Q: How can a nanobody hold a site that mixes an exposed strand edge, hydrophobic side chains and helices bearing both kinds of charge?

A: It must reconcile backbone hydrogen bonding, nonpolar packing and charge pairing in one pose. That is the problem set by this target, a type II toxin-antitoxin RelE/ParE family toxin from Chitinophagaceae. The structures and binding effects discussed here are all predicted from models, not measured.

Q: The target sequence is: MKVFSVLFTPEAKNDTLKARNWYERHNIGLARSFQECLDSKIESLKRNPLAASYLYKNLRSSKIKRFPYNIIYKVSGNQIQIIAIFHHSRNPREWKKRI

The starting nanobody is: EVQLVESGGGLVQPGGSLRLSCAASGRTVEFFSMAWFRQAPGQEREFVAGINFFGSRTLYADSVRGRFTNSRDNSKNTLYLQMNSLRAEDTAVYYCAADSKYYYGPPPSESEFDYWGQGTLVTVSS

Modelled complex:
């Protein structure tokens, strides 16, 4: 049975911190909910990392439930590498520079 | 650039409880996923418990699930391991470890962690 580890790039970690800080300044309950929805999506990706279609080169994209963010990730061996946590309104060029 | 110091080990009877602490300096703990490992005499280090760098998910080895609780206090820059219902087989040196990239998943190998403490001894004996 293949078991997946999840790793964040430094940029994806910063993306998450920025999103959480923005929600926290408006409502701490939203920051908590954002974190839970992100973690729930990561659990789903661990069960089926290849379900999402390719977005760009070897990257895949999956939407975070209830929030206007996507997880941009790739699968290498038994690792899921989170490249970006990206708001829908931003220019995709910004995370494309990371690869 | 991160230093980890474990404390709280000691001698305890079977069924007893201990709380281990891992104090971090140099960087805040919220930038790291952190884990507890343990090593009994003559054994390899084994994963005990982990917490992701946001503190939102924990993972436990099957041998400790339900008895041990991992938690983190960002204001004190400290990771805790509450150990309840201790058994003789829990006797080991307990190590705190930290890594900036690992988020969540199966028990990682020790080679994936960048920073380690010196360890604190827990002895469970009647």
């Amino acid at each position: 049975m293949k078991v997946f580890s999840v790793l964040f790039t430094p940029e994806a970690k910063n993306d998450t911190l920025k999103a959480r800080n923005w929600y926290e300044r408006h409502n701490i309950g939203l920051a908590r909910s954002f974190q839970e929805c992100l973690d729930s999506k990561i659990e789903s990706l661990k069960r089926n990392p290849l379900a999402a279609s390719y977005l760009y080169k070897n990257l895949r994209s999956s939407k975070i439930k209830r929030f206007p963010y996507n997880i941009i990730y790739k699968v290498s061996g038994n690792q899921i590498q989170i490249i970006a946590i990206f708001h829908h309104s931003r220019n995709p060029r910004e995370w494309k520079k990371r690869i | 650039e991160v230093q980890l110091v474990e404390s709280g080990g000691g001698l305890v009877q079977p069924g007893g409880s201990l709380r281990l602490s891992c104090a971090a300096s140099g960087r805040t703990v919220e930038f790291f996923s952190m884990a507890w490992f343990r090593q009994a005499p003559g054994q390899e280090r084994e994963f005990v418990a982990g917490i992701n760098f946001f503190g939102s998910r924990t993972l436990y080895a099957d041998s400790v699930r339900g008895r041990f609780t991992n938690s983190r206090d960002n204001s004190k820059n400290t990771l805790y391991l509450q150990m309840n219902s201790l058994r003789a087989e829990d006797t080991a040196v307990y190590y705190c470890a930290a890594d900036s990239k690992y988020y969540y998943g199966p028990p990682p190998s020790e080679s994936e962690f960048d920073y380690w403490g010196q360890g604190t001894l827990v002895t469970v004996s009647s």

With each chain numbered sequentially, not by an antibody scheme, how do they meet?

A: The binder's CDR3 runs along the target strand carrying Val6 and Phe8, while CDR1 and CDR2 meet the helices. This is our first working design. Every edit is to the binder, and each mutant is compared with the working design.

Q: Is predicted binding lost with Lys101 to Tyr and Pro106 to Gln?

A: Yes, it declines sharply. In CDR3, Lys101 pairs its backbone with target Phe8, and Pro106 rests against target Val3, Phe4 and Ser5. The mutant cannot be placed reliably, but losing proline's rigidity may loosen the loop.

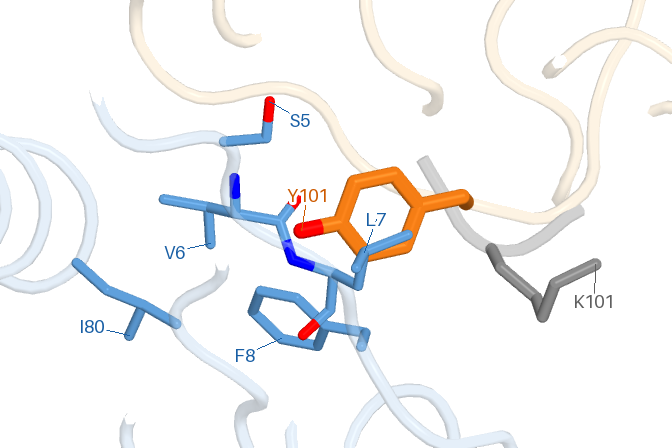
Lys101 to Tyr, overlaid on the earlier pose near target Val6, Leu7 and Phe8, with the old side chain gray, the new one orange and target residues blue. These views use one predicted model apiece and draw its polar contacts as dashes; a bond that most other predictions lack is treated as absent in the text.

Q: Could Lys101 to Phe and Tyr102 to Asp cost the binder some grip?

A: Yes, the modelled grip loosens greatly, and no dependable pose emerges. Tyr102 only grazes the target strand, and Phe could in principle keep Lys101's backbone bond, so the old contacts explain little.

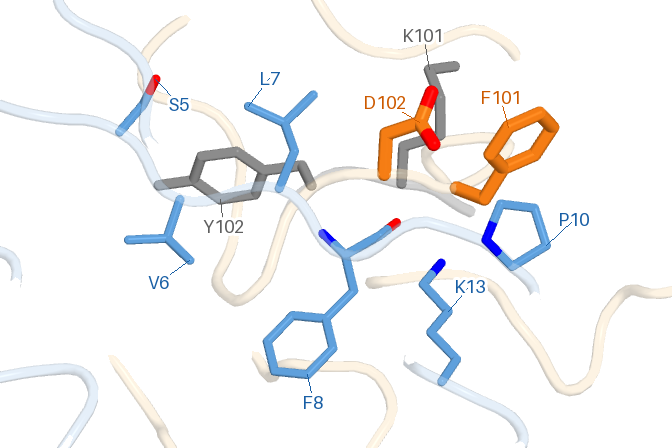
Lys101 to Phe and Tyr102 to Asp, near target Val6, Leu7 and Phe8.

Q: What is the net effect of Phe31 to Tyr with Tyr102 to Ser?

A: A net loss in predicted binding. Phe31, in CDR1, leans on target Leu17 and hydrogen-bonds through its backbone to target Lys13. One edit adds a hydroxyl there and the other removes a CDR3 ring, but the uncertain pose cannot show which matters.

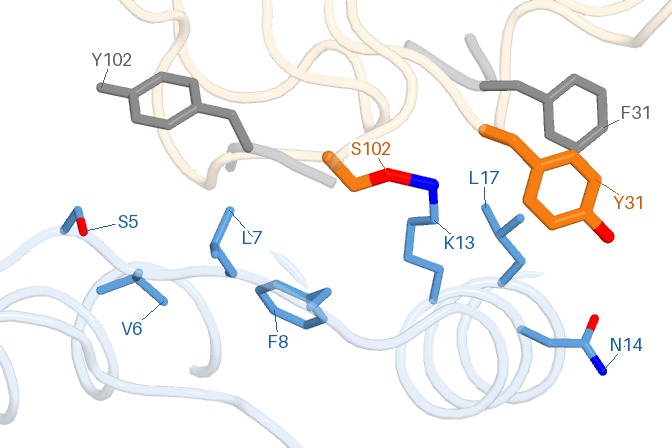
Phe31 to Tyr and Tyr102 to Ser, near target Leu7, Lys13 and Leu17.

Q: Would Phe54 to His with Tyr103 to Arg bind weaker or stronger?

A: Much weaker, the prediction says, with no trustworthy placement. Phe54, in CDR2, covers target Thr16, Leu17 and Gln35. Tyr103 nestles among target Val6, Phe8 and Ile42 and hydrogen-bonds to Gln35 and Asp39. That largely nonpolar patch probably suits a charged arginine poorly.

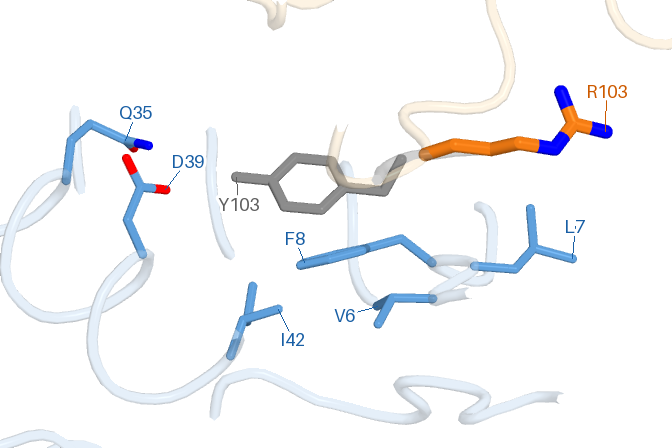
Tyr103 to Arg, near target Val6, Phe8, Asp39 and Ile42.

Q: Are Asn52 to Gly and Gly105 to Arg tolerated?

A: No, much of the computed affinity is lost. Asn52 merely brushes target Asp39, and Gly105 skims target Phe4, Ser5 and Lys46. Arginine might crowd or repel that lysine, though the pose is too doubtful to tell.

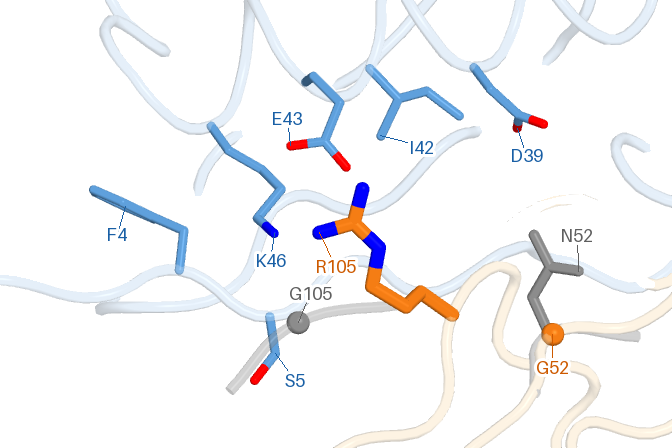
Asn52 to Gly and Gly105 to Arg, overlaid on the earlier pose near target Asp39 and Lys46.

Q: Is binding lost with Phe54 to Leu and Tyr103 to Phe?

A: Yes, predicted binding falls steeply, and the binder finds no secure position. Both side chains stay hydrophobic, but Phe103 lacks the hydroxyl for bonding to target Gln35 and Asp39. That is a plausible cause, though Leu54 is not tested separately.

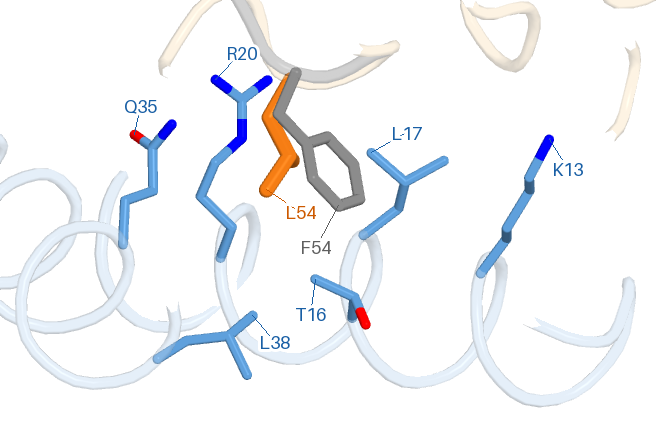
Phe54 to Leu, near target Thr16, Leu17 and Gln35.

Q: Could Phe54 to Ile and Gly105 to Asp cost some grip?

A: No, the predicted grip tightens greatly, and this becomes the working design. Ile54 leaves target Thr16 and Leu17, keeping Gln35 and reaching Leu38. Asp105 forms a salt bridge with target Lys46, despite lying near the like-charged Glu43.

The pose also shifts. Binder Tyr102 now pairs its backbone with target Phe8, Tyr104 takes over the Val6, Phe8 and Ile42 patch, and Tyr103 moves onto Leu7. Binder Phe31 and Ser100 lose their backbone bonds to target Lys13. The gain may come from either edit or from the rearrangement as a whole.

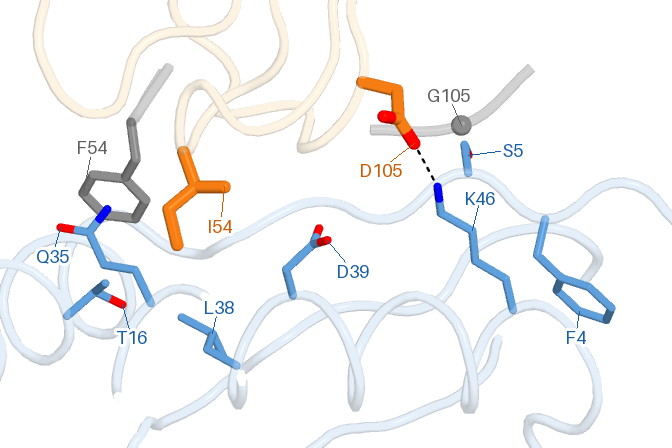
Phe54 to Ile and Gly105 to Asp, near target Gln35, Leu38 and Lys46.

Q: What is the net effect of Tyr102 to Arg with Tyr103 to Ala?

A: A large net loss in modelled binding. Arg102 keeps the backbone pairing with target Phe8 but gives up Tyr102's contact with Lys13, a fellow positive charge. Ala103 scarcely reaches target Leu7, and binder Tyr104 loses its packing against target Asp39. Thinner packing probably contributes.

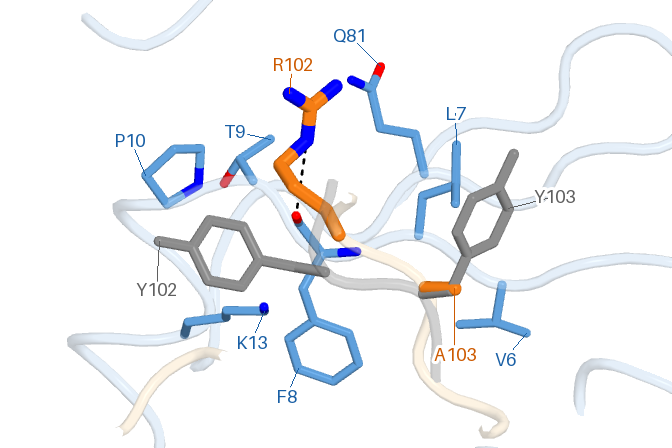
Tyr102 to Arg and Tyr103 to Ala, near target Leu7, Phe8, Pro10 and Lys13.

Q: Would Phe53 to Trp with Tyr103 to Thr bind weaker or stronger?

A: Far weaker, by prediction. Trp53 keeps Phe53's contacts with target Phe8 and Lys13 and adds Leu17, while Thr103 still touches target Leu7. The contacts do not explain the loss.

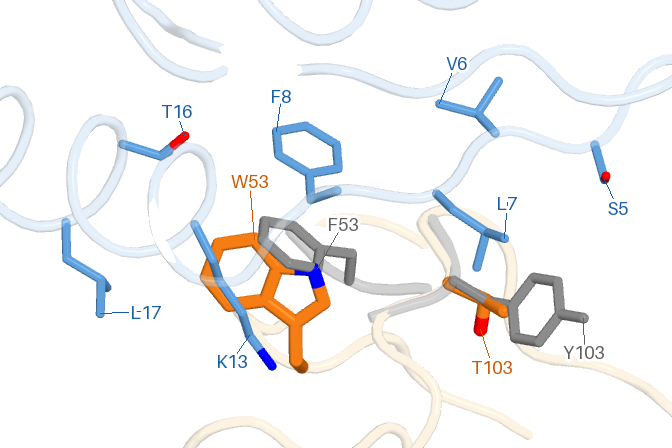
Phe53 to Trp and Tyr103 to Thr, near target Leu7, Phe8, Lys13 and Leu17.

Q: Are Phe53 to Thr and Arg57 to Ile tolerated?

A: No, computed affinity drops heavily, leaving the pose unresolved. These CDR2 edits remove the ring against target Phe8 and Lys13, and the charge that forms salt bridges with target Asp39 and Glu43. Either could be costly.

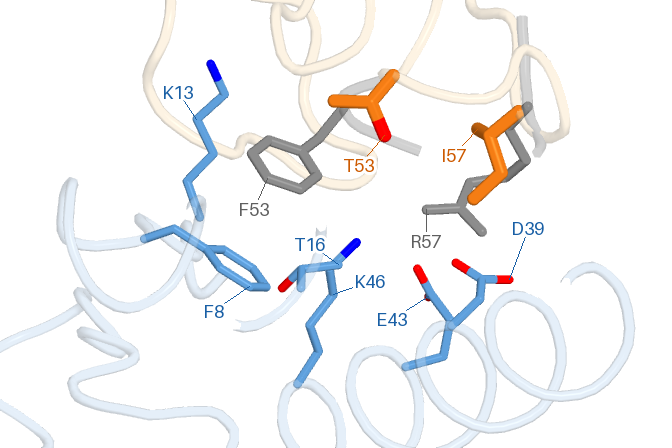
Phe53 to Thr and Arg57 to Ile, overlaid on the earlier pose near target Phe8, Asp39 and Glu43.

Q: Is binding lost with Ile54 to Leu and Tyr102 to Leu?

A: No, predicted binding is gained, and both edits enter the working design. Leu54 trades target Gln35 and Leu38 for Phe8 and Thr16, and its backbone bonds to Arg20. Leu102 preserves the tyrosine's backbone pairing and its contacts with target Phe8, Pro10 and Lys13, so a ring seems unnecessary there. Binder Ser56 loses a hydrogen bond to target Asp39. Leu54 fared badly alongside Phe103 earlier, a reminder that an edit is judged with its partner and its pose.

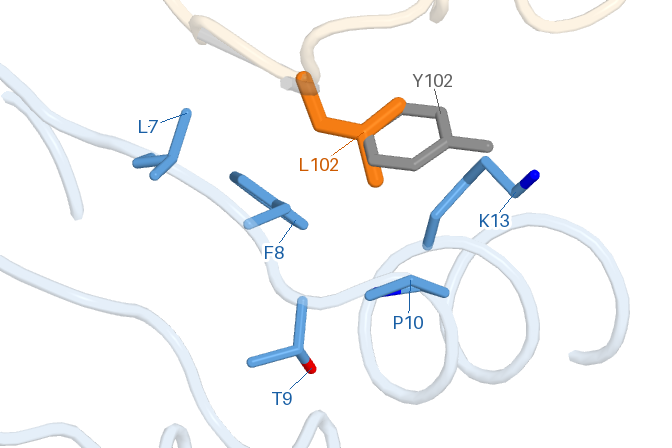
Tyr102 to Leu, near target Phe8, Pro10 and Lys13.

Q: Could Phe53 to Ile and Tyr104 to Leu cost some grip?

A: Yes, the modelled grip loosens markedly, in a different pose. Ile53 abandons target Phe8 and Lys13 for Gln35. Tyr104 bonds to target Val6 and Asp39 and fills the hydrophobic patch, whereas Leu104 makes no lasting contact. Hydrophobicity alone appears insufficient to replace these rings.

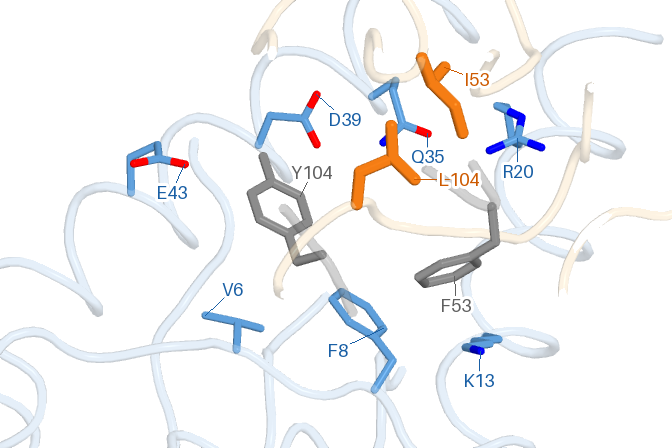
Phe53 to Ile and Tyr104 to Leu, near target Val6, Phe8, Gln35 and Asp39.

Q: What is the net effect of Phe31 to Val with Phe53 to Ala?

A: A heavy net loss in predicted binding, with no reliable pose. Both rings flank target Lys13, with Phe31 also touching Leu17 and Phe53 touching Phe8. Shrinking them together probably leaves that surface poorly covered.

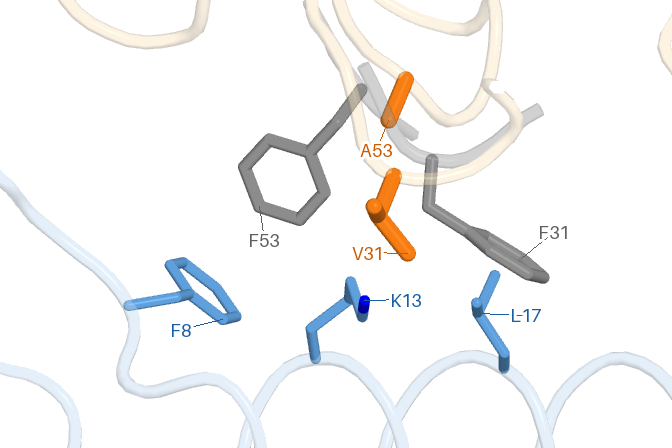
Phe31 to Val and Phe53 to Ala, overlaid on the earlier pose near target Phe8, Lys13 and Leu17.

Q: Would Phe31 to Tyr with Leu102 to Pro bind weaker or stronger?

A: Much weaker is the expectation, and the placement is uncertain. Proline has no backbone NH and restricts the chain, so it may disrupt Leu102's pairing with target Phe8. Tyr31's share cannot be separated.

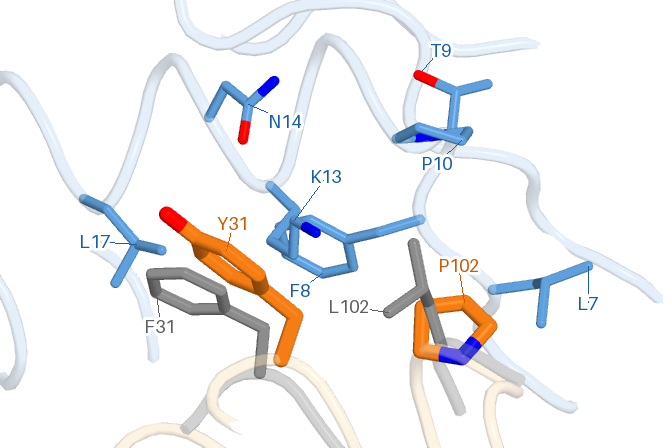
Phe31 to Tyr and Leu102 to Pro, overlaid on the earlier pose near target Phe8, Pro10 and Leu17.

Q: Are Phe31 to Tyr and Tyr104 to Ile tolerated?

A: No, predicted affinity is greatly reduced. Tyr31 still meets target Leu17 and gains a backbone bond to Lys13, but Ile104 holds nothing steadily. The pose shifts, and binder Lys101 replaces Leu102 opposite target Phe8, as in the starting design. Tyr104 may therefore help keep CDR3 aligned on the strand.

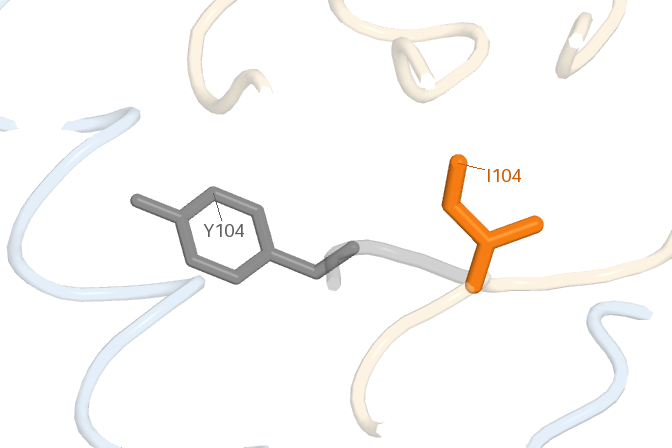
Tyr104 to Ile, with the old binder overlaid on the new pose and no target residue close enough to draw.

Q: Is binding lost with Leu102 to Ile and Tyr104 to Phe?

A: Yes, computed binding declines severely, and no convincing pose remains. Ile102 branches next to the backbone that pairs with target Phe8, and Phe104 lacks the hydroxyl for target Asp39. Either small change might upset the fit.

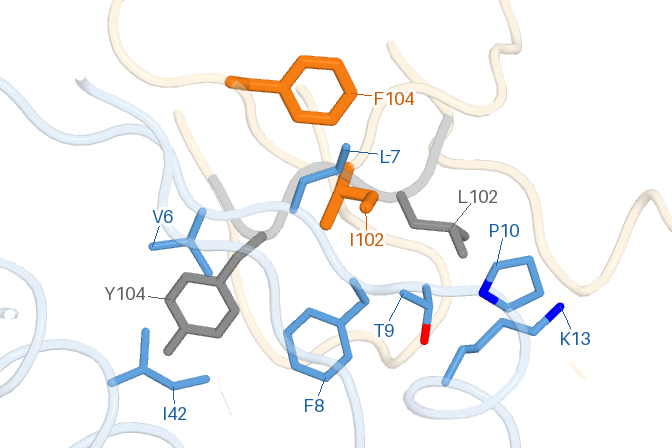
Leu102 to Ile and Tyr104 to Phe, overlaid on the earlier pose near target Val6, Phe8 and Ile42.

Q: Could Leu54 to Asp and Asp105 to Asn cost some grip?

A: Yes, the predicted grip loosens drastically. The pose is unreliable, but Asp54 would bring charge against target Phe8 and Thr16, while neutral Asn105 cannot form the salt bridge with target Lys46.

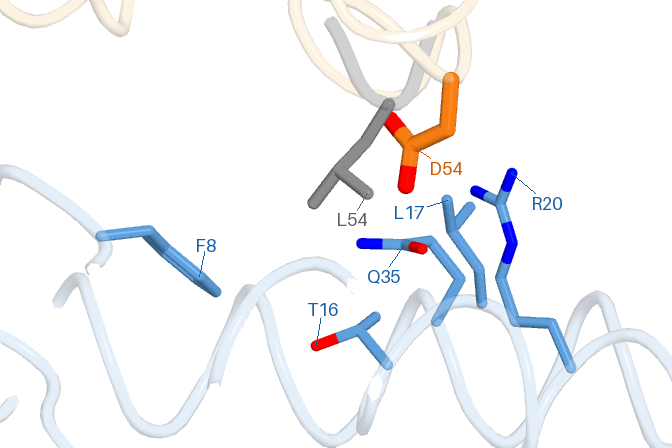
Leu54 to Asp, overlaid on the earlier pose near target Phe8, Thr16 and Arg20.

Q: What is the net effect of Leu54 to Ile with Tyr104 to Phe?

A: A large net loss in expected binding, without a settled pose. Ile54 served in an earlier working design, while both mutants carrying Phe104 fare badly. That points toward the missing hydrogen bond to target Asp39, without isolating it.

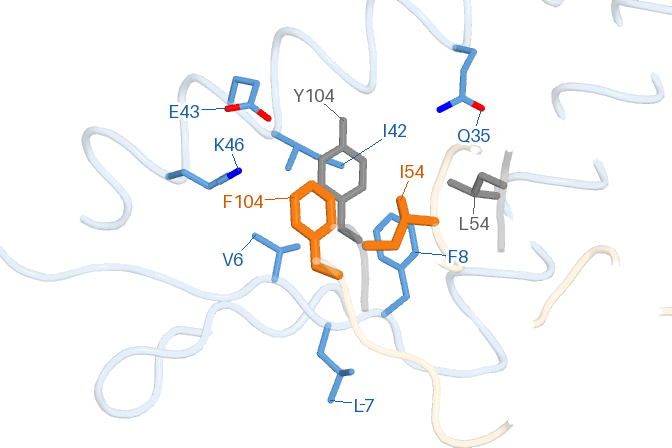
Leu54 to Ile and Tyr104 to Phe, overlaid on the earlier pose near target Val6, Phe8 and Ile42.

Q: Would Phe31 to Asp with Pro108 to Tyr bind weaker or stronger?

A: Stronger, the model predicts, and both edits are kept. Asp31 exchanges packing against target Lys13 and Leu17 for a salt bridge with Lys13. Binder Glu30 now covers Leu17, and Ser56 regains its bond to target Asp39, although framework Arg72 comes near the like-charged target Arg20. Position 108, in CDR3, makes no stable contact before or after. The salt bridge is the simplest explanation, but Tyr108 could act through loop shape.

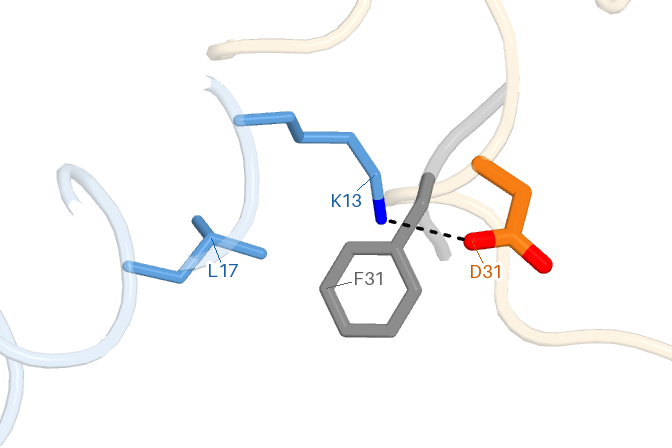
Phe31 to Asp, near target Lys13 and Leu17.

Q: Which design is best overall?

A: That last one, which carries Asp31, Leu54, Leu102, Asp105 and Tyr108. Its interface is confidently modelled, and its predicted binding is far better than the starting design's.

Its sequence is: EVQLVESGGGLVQPGGSLRLSCAASGRTVEDFSMAWFRQAPGQEREFVAGINFLGSRTLYADSVRGRFTNSRDNSKNTLYLQMNSLRAEDTAVYYCAADSKLYYDPPYSESEFDYWGQGTLVTVSS

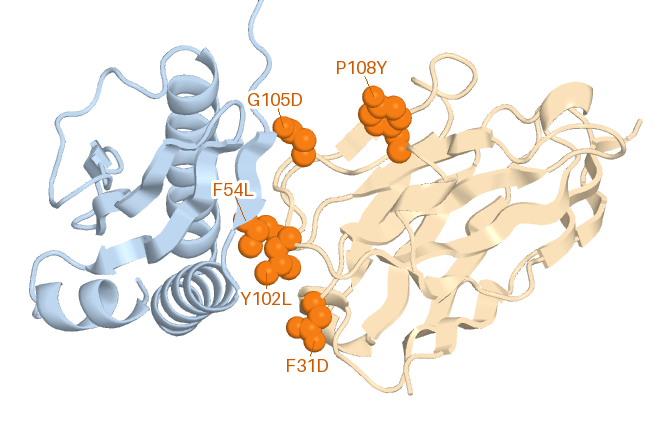
The final complex, with the target pale blue, the binder pale orange and side chains that differ from the start as orange spheres.

Q: What does this target want from a binder?

A: The predictions favor a CDR3 that pairs with the target's strand, through the backbone of Leu102 at Phe8 and of Tyr104 at Val6. They favor tyrosine at 104, whose ring covers target Val6, Phe8 and Ile42 while its hydroxyl reaches Asp39. Around it, they favor hydrophobic bulk: binder Phe53, Leu54 and Leu102 surrounding target Phe8, and Tyr103 over target Leu7.

At the rim they favor complementary charges, with binder Asp31 facing target Lys13, Glu30 facing Arg20, Arg57 facing Glu43, and Asp105 facing Lys46.

They disfavor mutants that replace Tyr104 or Phe53, shrink Tyr103, put proline at 102 or charge at 54, or remove the charge at 57 or 105. Because every edit comes with a partner, these preferences for individual positions remain inferences.